An antibody Fv against a DUF6894 domain

How does a binder cover greasy side chains when carboxylates lie all around them? Burying a nonpolar surface is favorable, but taking water away from a charge is costly unless a partner replaces it. That is the problem posed by our target, a DUF6894 domain-containing protein from Rhizobiaceae.

Here is the target: MPHFYFNLVDHEGFSGGEEAYAFPDVATALVEAEIVLAEMALDGLPQGPLGRLEVEVLDEARVCVGKVSLELRRQIFP

And here is the starting Fv: VH: EVQLVESGGGVVQPGGSLRLSCVASGFNFSIARMNWVRQAPGKGLEWVAFVGLREYYKYYAESVRGRFTISRDDSKNTVFLQMDSLRPEDTAIYYCAKESEYIVKGLLRRVLEHWGQGTLVTVSS VL: QSALTQPASVSGSPGQSITISCTGTSSNNIGSDDVSWYRQHPGEAPKAIIFDDSRRLSGISNRFSGSKFGNTASLTISGLQAEDEADYYCAANVGGKRWLFGGGTKVTVL

A model of the two together, with the target as the first chain:
Amino acid sequence: MPHFYFNLVDHEGFSGGEEAYAFPDVATALVEAEIVLAEMALDGLPQGPLGRLEVEVLDEARVCVGKVSLELRRQIFP
Amino acid sequence: EVQLVESGGGVVQPGGSLRLSCVASGFNFSIARMNWVRQAPGKGLEWVAFVGLREYYKYYAESVRGRFTISRDDSKNTVFLQMDSLRPEDTAIYYCAKESEYIVKGLLRRVLEHWGQGTLVTVSS
Amino acid sequence: QSALTQPASVSGSPGQSITISCTGTSSNNIGSDDVSWYRQHPGEAPKAIIFDDSRRLSGISNRFSGSKFGNTASLTISGLQAEDEADYYCAANVGGKRWLFGGGTKVTVL
């Protein structure tokens, strides 16, 4: 079963990527990354100049094989 | 009633390993965020590690990064701390703590509301 | 070095009020972080008493009050009693997932 690393990116910077976790394929690993992205959003909505939250999924060779992100857009109408 | 019971502490030589367990009851463990907090003899509290609702959403104090691993097994209502490459400065009582969440003025606020009684880890040669 | 600065000790007589300060550093400004407070009697686990700067946990006496102004949080214990003799810690929840503790304050009741 292939192993994946998860790098987390939020307004405080970059974290994660220390441990690998086994999933059947990249698609499954991305679904898990989306779930974590939702918990990160509960800890703080994306803010600041970049304005997004990200989870990067890497293979055993540390090559990025997928990425999920959340951006907040606010629009005020007159 | 929320209960947290730590175990797995003991005496180990520098460079050794220990695995701590914290068994939880009285709440829905699968939606609880868990932490380890330690206290060296005669010293203050030091946060060690956090695990969110998914095992790979986890963070460590810089002092333990690369040596300690927090994990959870929701089927056993248990959070773990695997401690490798132990040093004398890791000597402490290790507490398991559960976060509680409150909505205040539309914002989510967190507190380490429930604590176990701790398990003692002694690292000495 | 603790992440947040507290006085090492504070003392008072029964019935008096005491205040414990908790100040962030230049790298750990707590002005926008919510602060919680913990009491620890000797030989016991910590017990949460205050969260969100000023809100008491269920079952905590209204003799305990908290506030924050700028980079400094404060815990005030009014009507000081012998059972209040303990160590007190502040903590800030940073980014929703990390905790920064103060060095602790020993309260002595004379």

Binder residues carry H: or L: for the heavy or light chain, target residues have no prefix, and numbering is sequential along each chain. Every structure and binding outcome here is computed, not measured.

The site joins a helical stretch, Glu32 to Asp43, with strand residues Phe6 and Leu8 and an acidic loop region. CDR-H2 makes most of the starting contacts, and the starting design is our first lead.

1. We begin with H:Tyr56Phe and L:Lys97Arg. The CDR-H2 tyrosine lies against Phe6, Tyr21, Glu32 and Val36 and hydrogen-bonds to the Glu32 backbone, while the CDR-L3 lysine pairs with Asp10. Incorporating both is predicted to boost affinity greatly, making this the current lead. Phenylalanine gives up the hydrogen bond but also reaches Leu8 and Ala33. Arginine bridges Asp10 and Glu12, though L:Gly95 loses its bond to Glu12. Better nonpolar burial and broader charge pairing could each contribute.

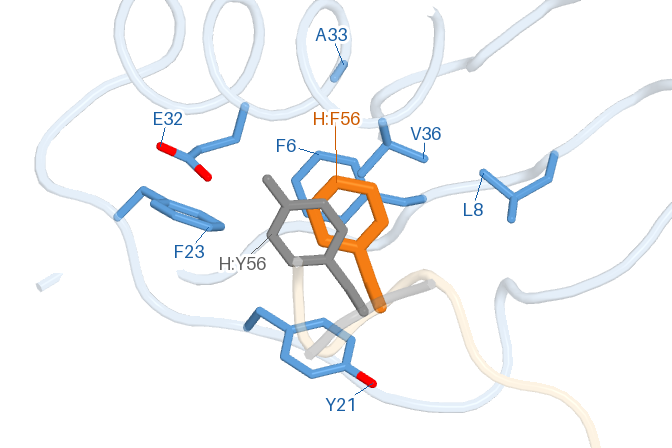
H:Tyr56Phe near Phe6, Leu8, Tyr21 and Val36, with the old side chain gray, the new one orange and target residues blue. Only one of the repeated predictions is pictured each time, with dashes for its possible hydrogen bonds; a bond that most other predictions lack is treated as absent in the text.

2. Next come H:Arg33Pro, at a CDR-H1 residue that pairs with Glu39 and Asp43, and H:Phe56Asn, at the ring in that largely nonpolar pocket. Swapped into the current lead, these changes severely impair predicted binding. No reliable binding geometry emerges. Removing the salt bridges or the ring might each suffice.

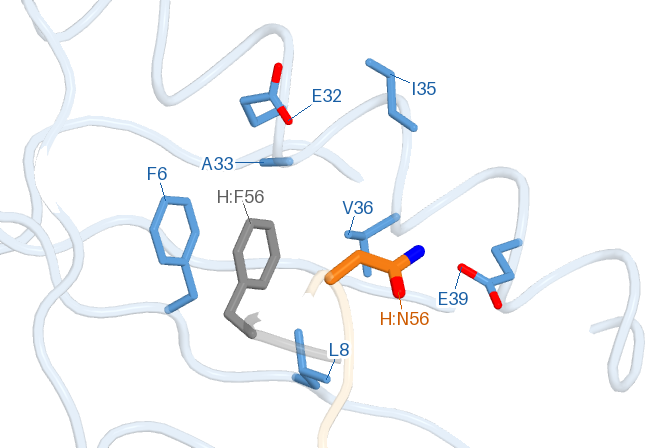
H:Phe56Asn, overlaid on the earlier design's pose, near Phe6, Leu8 and Val36.

3. H:Arg54Tyr changes a CDR-H2 residue that pairs with Glu32 and leans against Ile35 and Val36. Seemingly, this variant's predicted affinity is far lower than the current lead's. Tyrosine keeps the nonpolar contacts but cannot form the salt bridge, which suggests that the charge matters here.

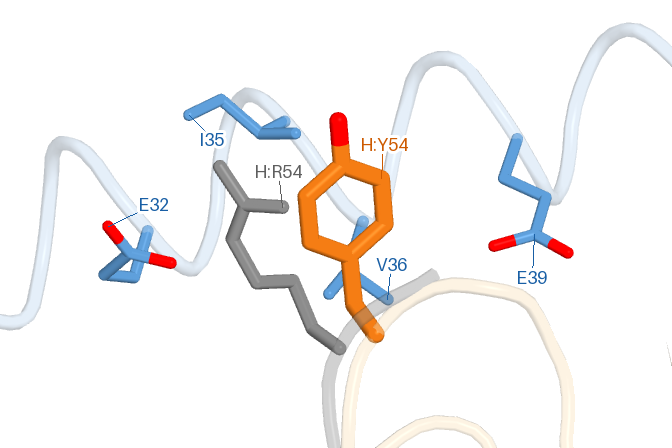
H:Arg54Tyr beside Glu32, Ile35 and Val36.

4. Now we combine H:Phe56Tyr, in the pocket, with H:Tyr57Arg, whose tyrosine covers Leu8, Val36, Glu39 and Met40 and hydrogen-bonds to Asp43. The computed outcome is a less stable complex. Arginine retains that coverage and pairs with Asp10, Glu39 and Asp43. H:Tyr56 bonds to Glu32 and reaches Phe23, but leaves Leu8 and Ala33. The restored hydroxyl may suit the pocket poorly, though the substitutions are not separated.

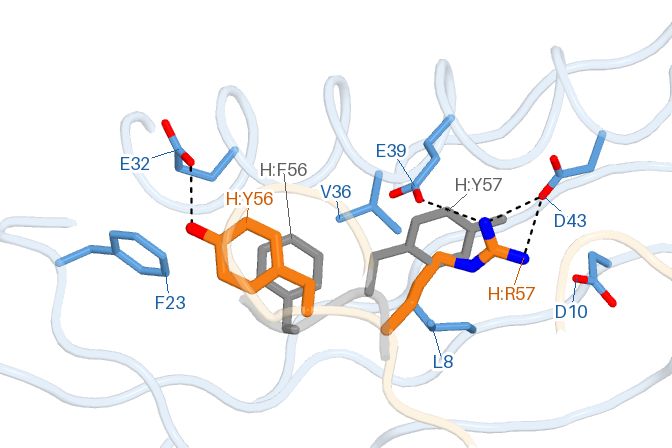
H:Phe56Tyr and H:Tyr57Arg among Leu8, Asp10, Glu32, Val36, Glu39 and Asp43.

5. H:Arg110Lys alters a CDR-H3 residue paired with Asp43. The binder bearing it is predicted to engage the target more tightly, and becomes the current lead. The salt bridge survives, and H:Leu108 now meets Leu42. Perhaps the slimmer cation lets the loop settle closer.

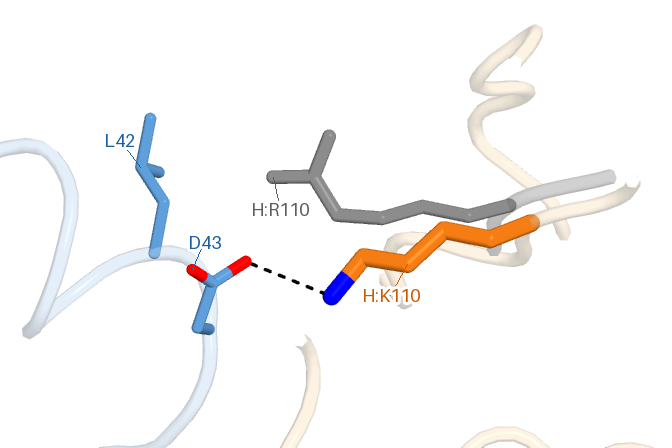
H:Arg110Lys beside Leu42 and Asp43.

6. Consider H:Phe50Trp with H:Tyr57Thr. The CDR-H2 phenylalanine only grazes Glu39, while the tyrosine spans Leu8 and the helix. The predicted verdict is a greatly impaired binder. Tryptophan reaches Asp43, but threonine retains only Leu8, and L:Arg98 loses its salt bridge to Glu12. A short side chain probably leaves the helix uncovered, although the added tryptophan bulk may also hurt.

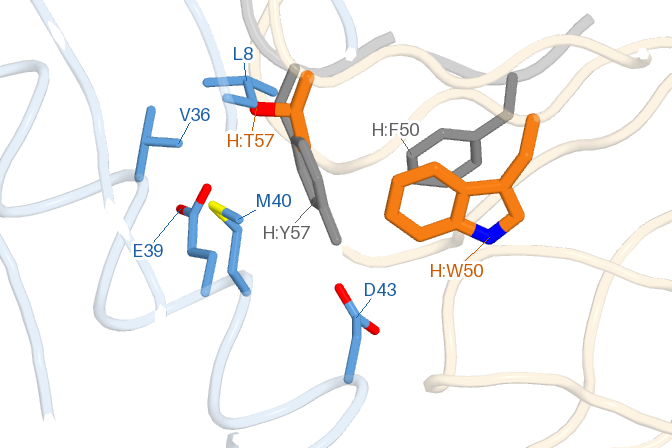
H:Tyr57Thr and H:Phe50Trp near Leu8, Val36, Glu39, Met40 and Asp43.

7. H:Tyr57Arg returns at that spanning position, now with H:Lys58Ser, whose lysine pairs with Glu19 and hydrogen-bonds to Tyr21. Incorporating the pair is expected to boost affinity, and both enter the current lead. Arginine lays its stem across Leu8, Val36 and Met40 and pairs with Glu39 and Asp43, plausibly answering both chemistries at once. Serine makes no lasting contact and L:Arg98 releases Glu12, but the H:Glu55 backbone bonds to Tyr21. Since H:Arg57 also appeared in variant 4, its value may depend on its neighbors.

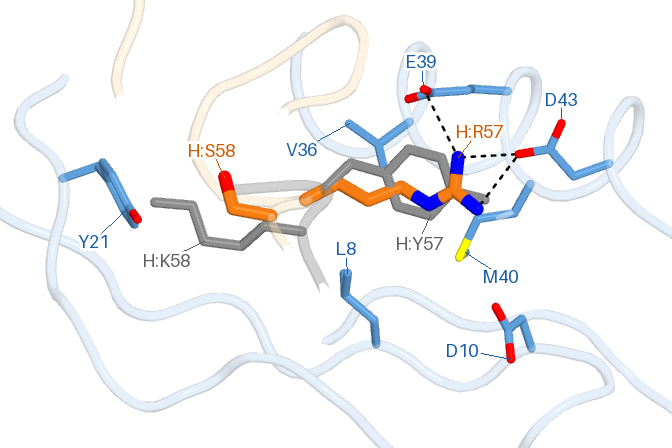
H:Tyr57Arg and H:Lys58Ser near Leu8, Tyr21, Val36, Glu39, Met40 and Asp43.

8. L:Gly96Ala adds a methyl group where CDR-L3 just brushes Asp43. Swapped into the current lead, it leaves predicted binding about the same, and is not kept. Alanine rests against Asp43, but a methyl presumably offers a carboxylate little.

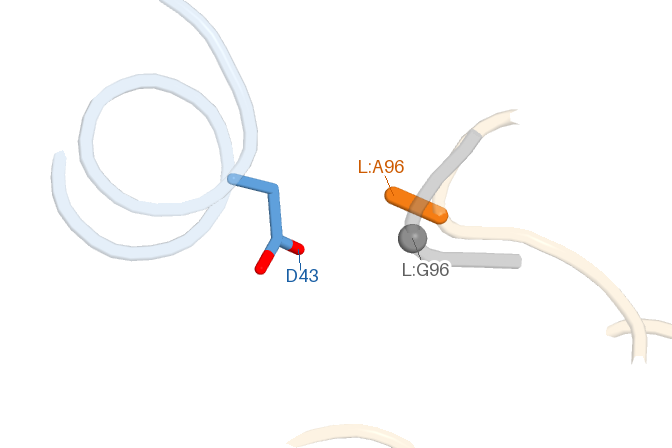
L:Gly96Ala beside Asp43.

9. H:Tyr59Val replaces a CDR-H2 ring that touches and hydrogen-bonds to Ser15. This variant's affinity appears lower in the prediction. Valine has no persistent target contact, and L:Arg97 loses its contact with Glu12 and its bond to the Gly13 backbone. The tyrosine may therefore help hold this target loop against the light chain.

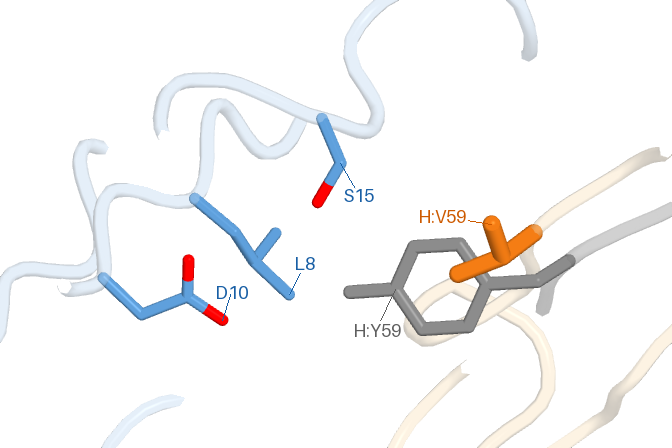
H:Tyr59Val near Leu8, Asp10 and Ser15.

10. Take H:Leu53Val with L:Arg97Thr. The CDR-H2 leucine touches Ile35 and Glu39, bonding to the latter through its backbone, and the arginine engages Asp10, Glu12 and Gly13. The modelled outcome is a destabilized complex. Valine keeps Glu39 but loses Ile35, and threonine merely skims Asp43. New links from H:Tyr59 to Asp10 and L:Arg98 to Glu12 apparently cannot make up for the shortened side chains.

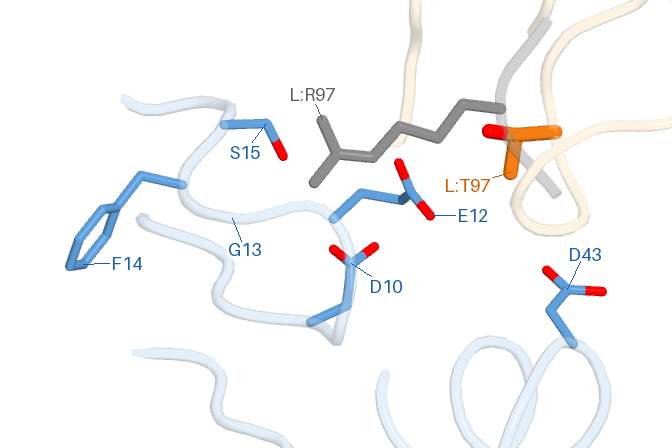
L:Arg97Thr near Asp10, Glu12, Gly13 and Asp43.

11. H:Gly52Tyr puts a ring where CDR-H2 has only glancing contact with Glu39. The binder bearing it is predicted to engage the target far less tightly than the current lead. Tyrosine contacts Glu39 and hydrogen-bonds to Asp43, but H:Arg57 no longer lies against Glu39. Crowding, or the loss of glycine's backbone freedom, may outweigh the new contacts.

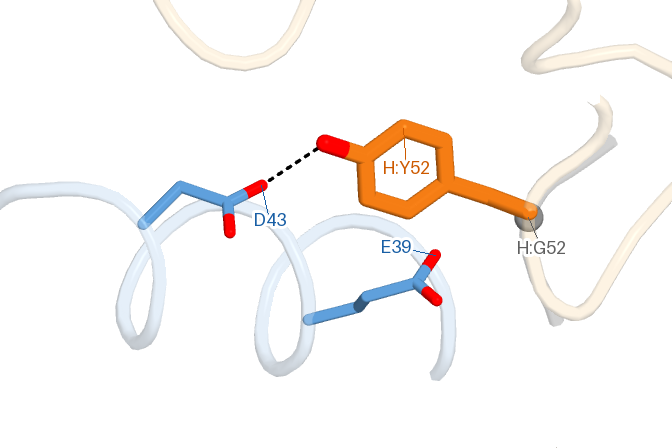
H:Gly52Tyr beside Glu39 and Asp43.

12. Now H:Phe56Trp enlarges the ring in the pocket, and L:Arg97Gln neutralizes the partner of Asp10. The computed verdict is a much poorer binder. Tryptophan keeps the pocket contacts and reaches Val55, while glutamine offers Asp10 only a hydrogen bond. L:Arg98 regains Glu12, but the hydrogen bonds from H:Glu55 to Tyr21 and H:Tyr59 to Ser15 disappear. An oversized ring could shift the loop, and the lost charge could add to the cost.

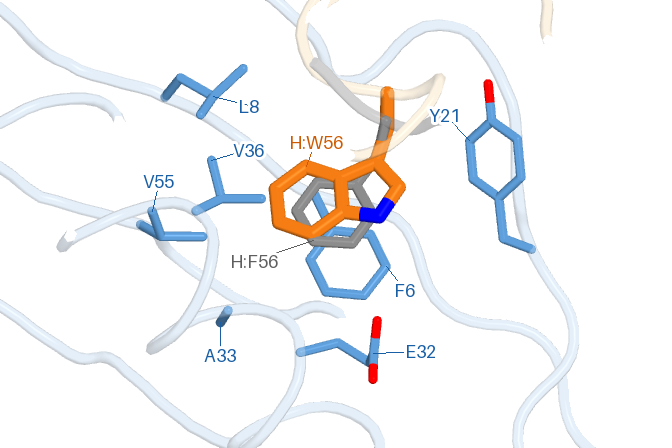
H:Phe56Trp among Phe6, Leu8, Tyr21, Ala33, Val36 and Val55.

13. H:Arg54Phe and H:Tyr59Asn change the partners of Glu32 and Ser15, respectively. Incorporating them is predicted to reduce affinity sharply. Phenylalanine lies along the helix without a salt bridge, asparagine finds no stable partner, and H:Arg57 loses Leu8 and its pairing with Glu39. H:Thr69 picks up Glu19, apparently to little avail. Both positions also suffered when changed alone, so both may contribute.

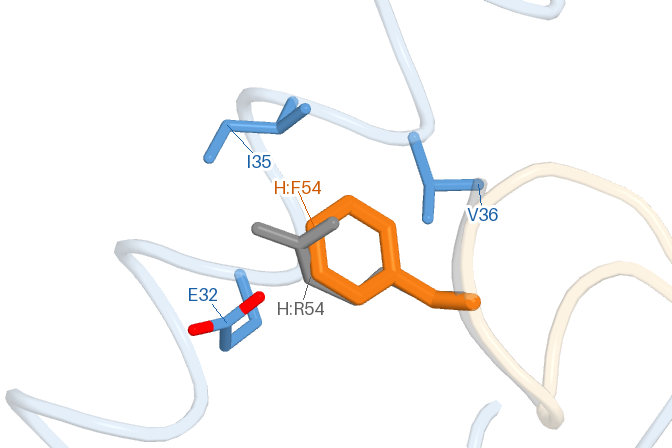
H:Arg54Phe beside Glu32, Ile35 and Val36.

14. H:Phe56Val and H:Arg57Ser shorten the neighbors that fill the pocket and reach across to Glu39 and Asp43. Swapped into the current lead, they drastically impair modelled binding. The Fv cannot be placed with confidence, probably because so much of the central contact surface is gone.

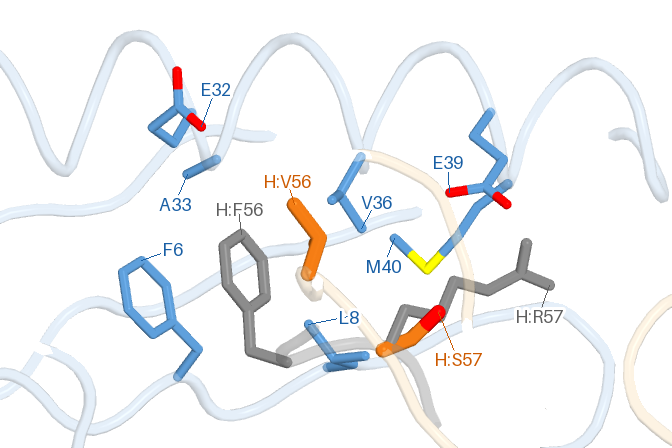
H:Phe56Val and H:Arg57Ser, overlaid on the earlier design's pose, near Phe6, Leu8, Val36, Glu39 and Met40.

15. H:Phe56Gly removes the pocket side chain, while L:Arg97Ser trims the one engaging Asp10, Glu12 and Gly13. Seemingly, predicted affinity is far below the current lead's. The binding mode is too uncertain to assign contacts. An empty pocket and a missing salt bridge are both plausible causes.

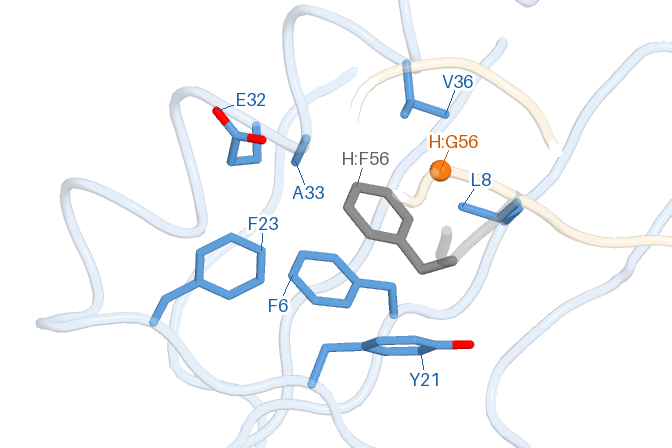
H:Phe56Gly, overlaid on the earlier design's pose, near Phe6, Leu8, Tyr21 and Val36.

16. H:Glu55Asp shortens a CDR-H2 residue that touches Tyr21 and bonds to it through the backbone, and H:Tyr59Gln replaces the ring at Ser15. The predicted outcome is a strongly destabilized complex. Aspartate preserves the Tyr21 contacts, but glutamine scarcely reaches Ser15, and L:Arg97 again loses Glu12 and Gly13. This echoes variant 9, though the contacts do not explain the larger drop.

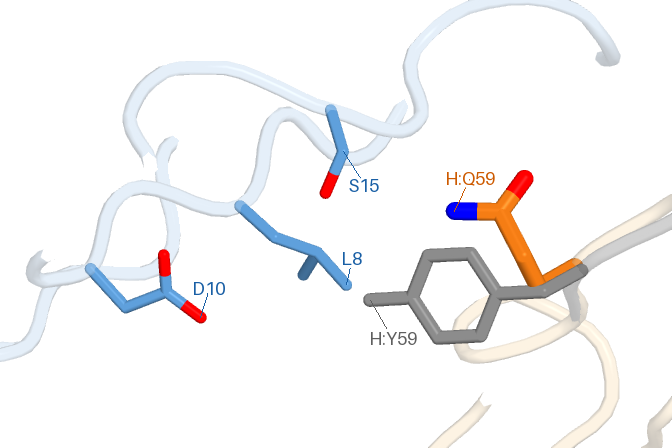
H:Tyr59Gln near Leu8, Asp10 and Ser15.

The best design is variant 7, carrying H:Tyr56Phe, H:Tyr57Arg, H:Lys58Ser, H:Arg110Lys and L:Lys97Arg. It is predicted to bind far better than the start, with a confidently modelled interface.

Here is its sequence: VH: EVQLVESGGGVVQPGGSLRLSCVASGFNFSIARMNWVRQAPGKGLEWVAFVGLREFRSYYAESVRGRFTISRDDSKNTVFLQMDSLRPEDTAIYYCAKESEYIVKGLLRKVLEHWGQGTLVTVSS VL: QSALTQPASVSGSPGQSITISCTGTSSNNIGSDDVSWYRQHPGEAPKAIIFDDSRRLSGISNRFSGSKFGNTASLTISGLQAEDEADYYCAANVGGRRWLFGGGTKVTVL

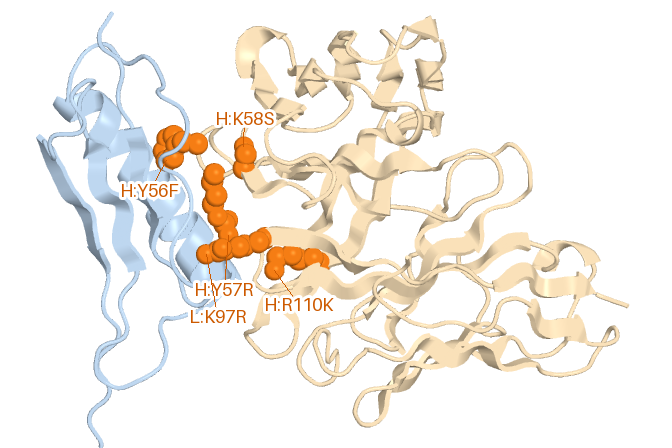
The final complex, with the target pale blue, the binder pale orange and side chains that differ from the start as orange spheres.

So what does this target want? The predictions favor a nonpolar center ringed by long cations. At the center, H:Phe56 fills the pocket lined by Phe6, Leu8, Tyr21, Ala33 and Val36, and H:Arg57, in the company of H:Ser58, combines nonpolar coverage with charge pairing. Around them, the favored design sets H:Arg54 against Glu32, H:Arg33 against Glu39 and Asp43, H:Lys110 against Asp43, and L:Arg97 against Asp10. H:Tyr59 supplies a long, hydrogen-bonding ring at Ser15.

The clearest warnings, from single substitutions, are against a neutral ring at H:54, a short side chain at H:59 and bulk at H:Gly52. Paired substitutions also argue against smaller, larger or more polar residues at H:56, short ones at H:57 and neutral ones at L:97. In these predictions, an added contact is no guarantee of improvement, especially when it disturbs the contacts already there.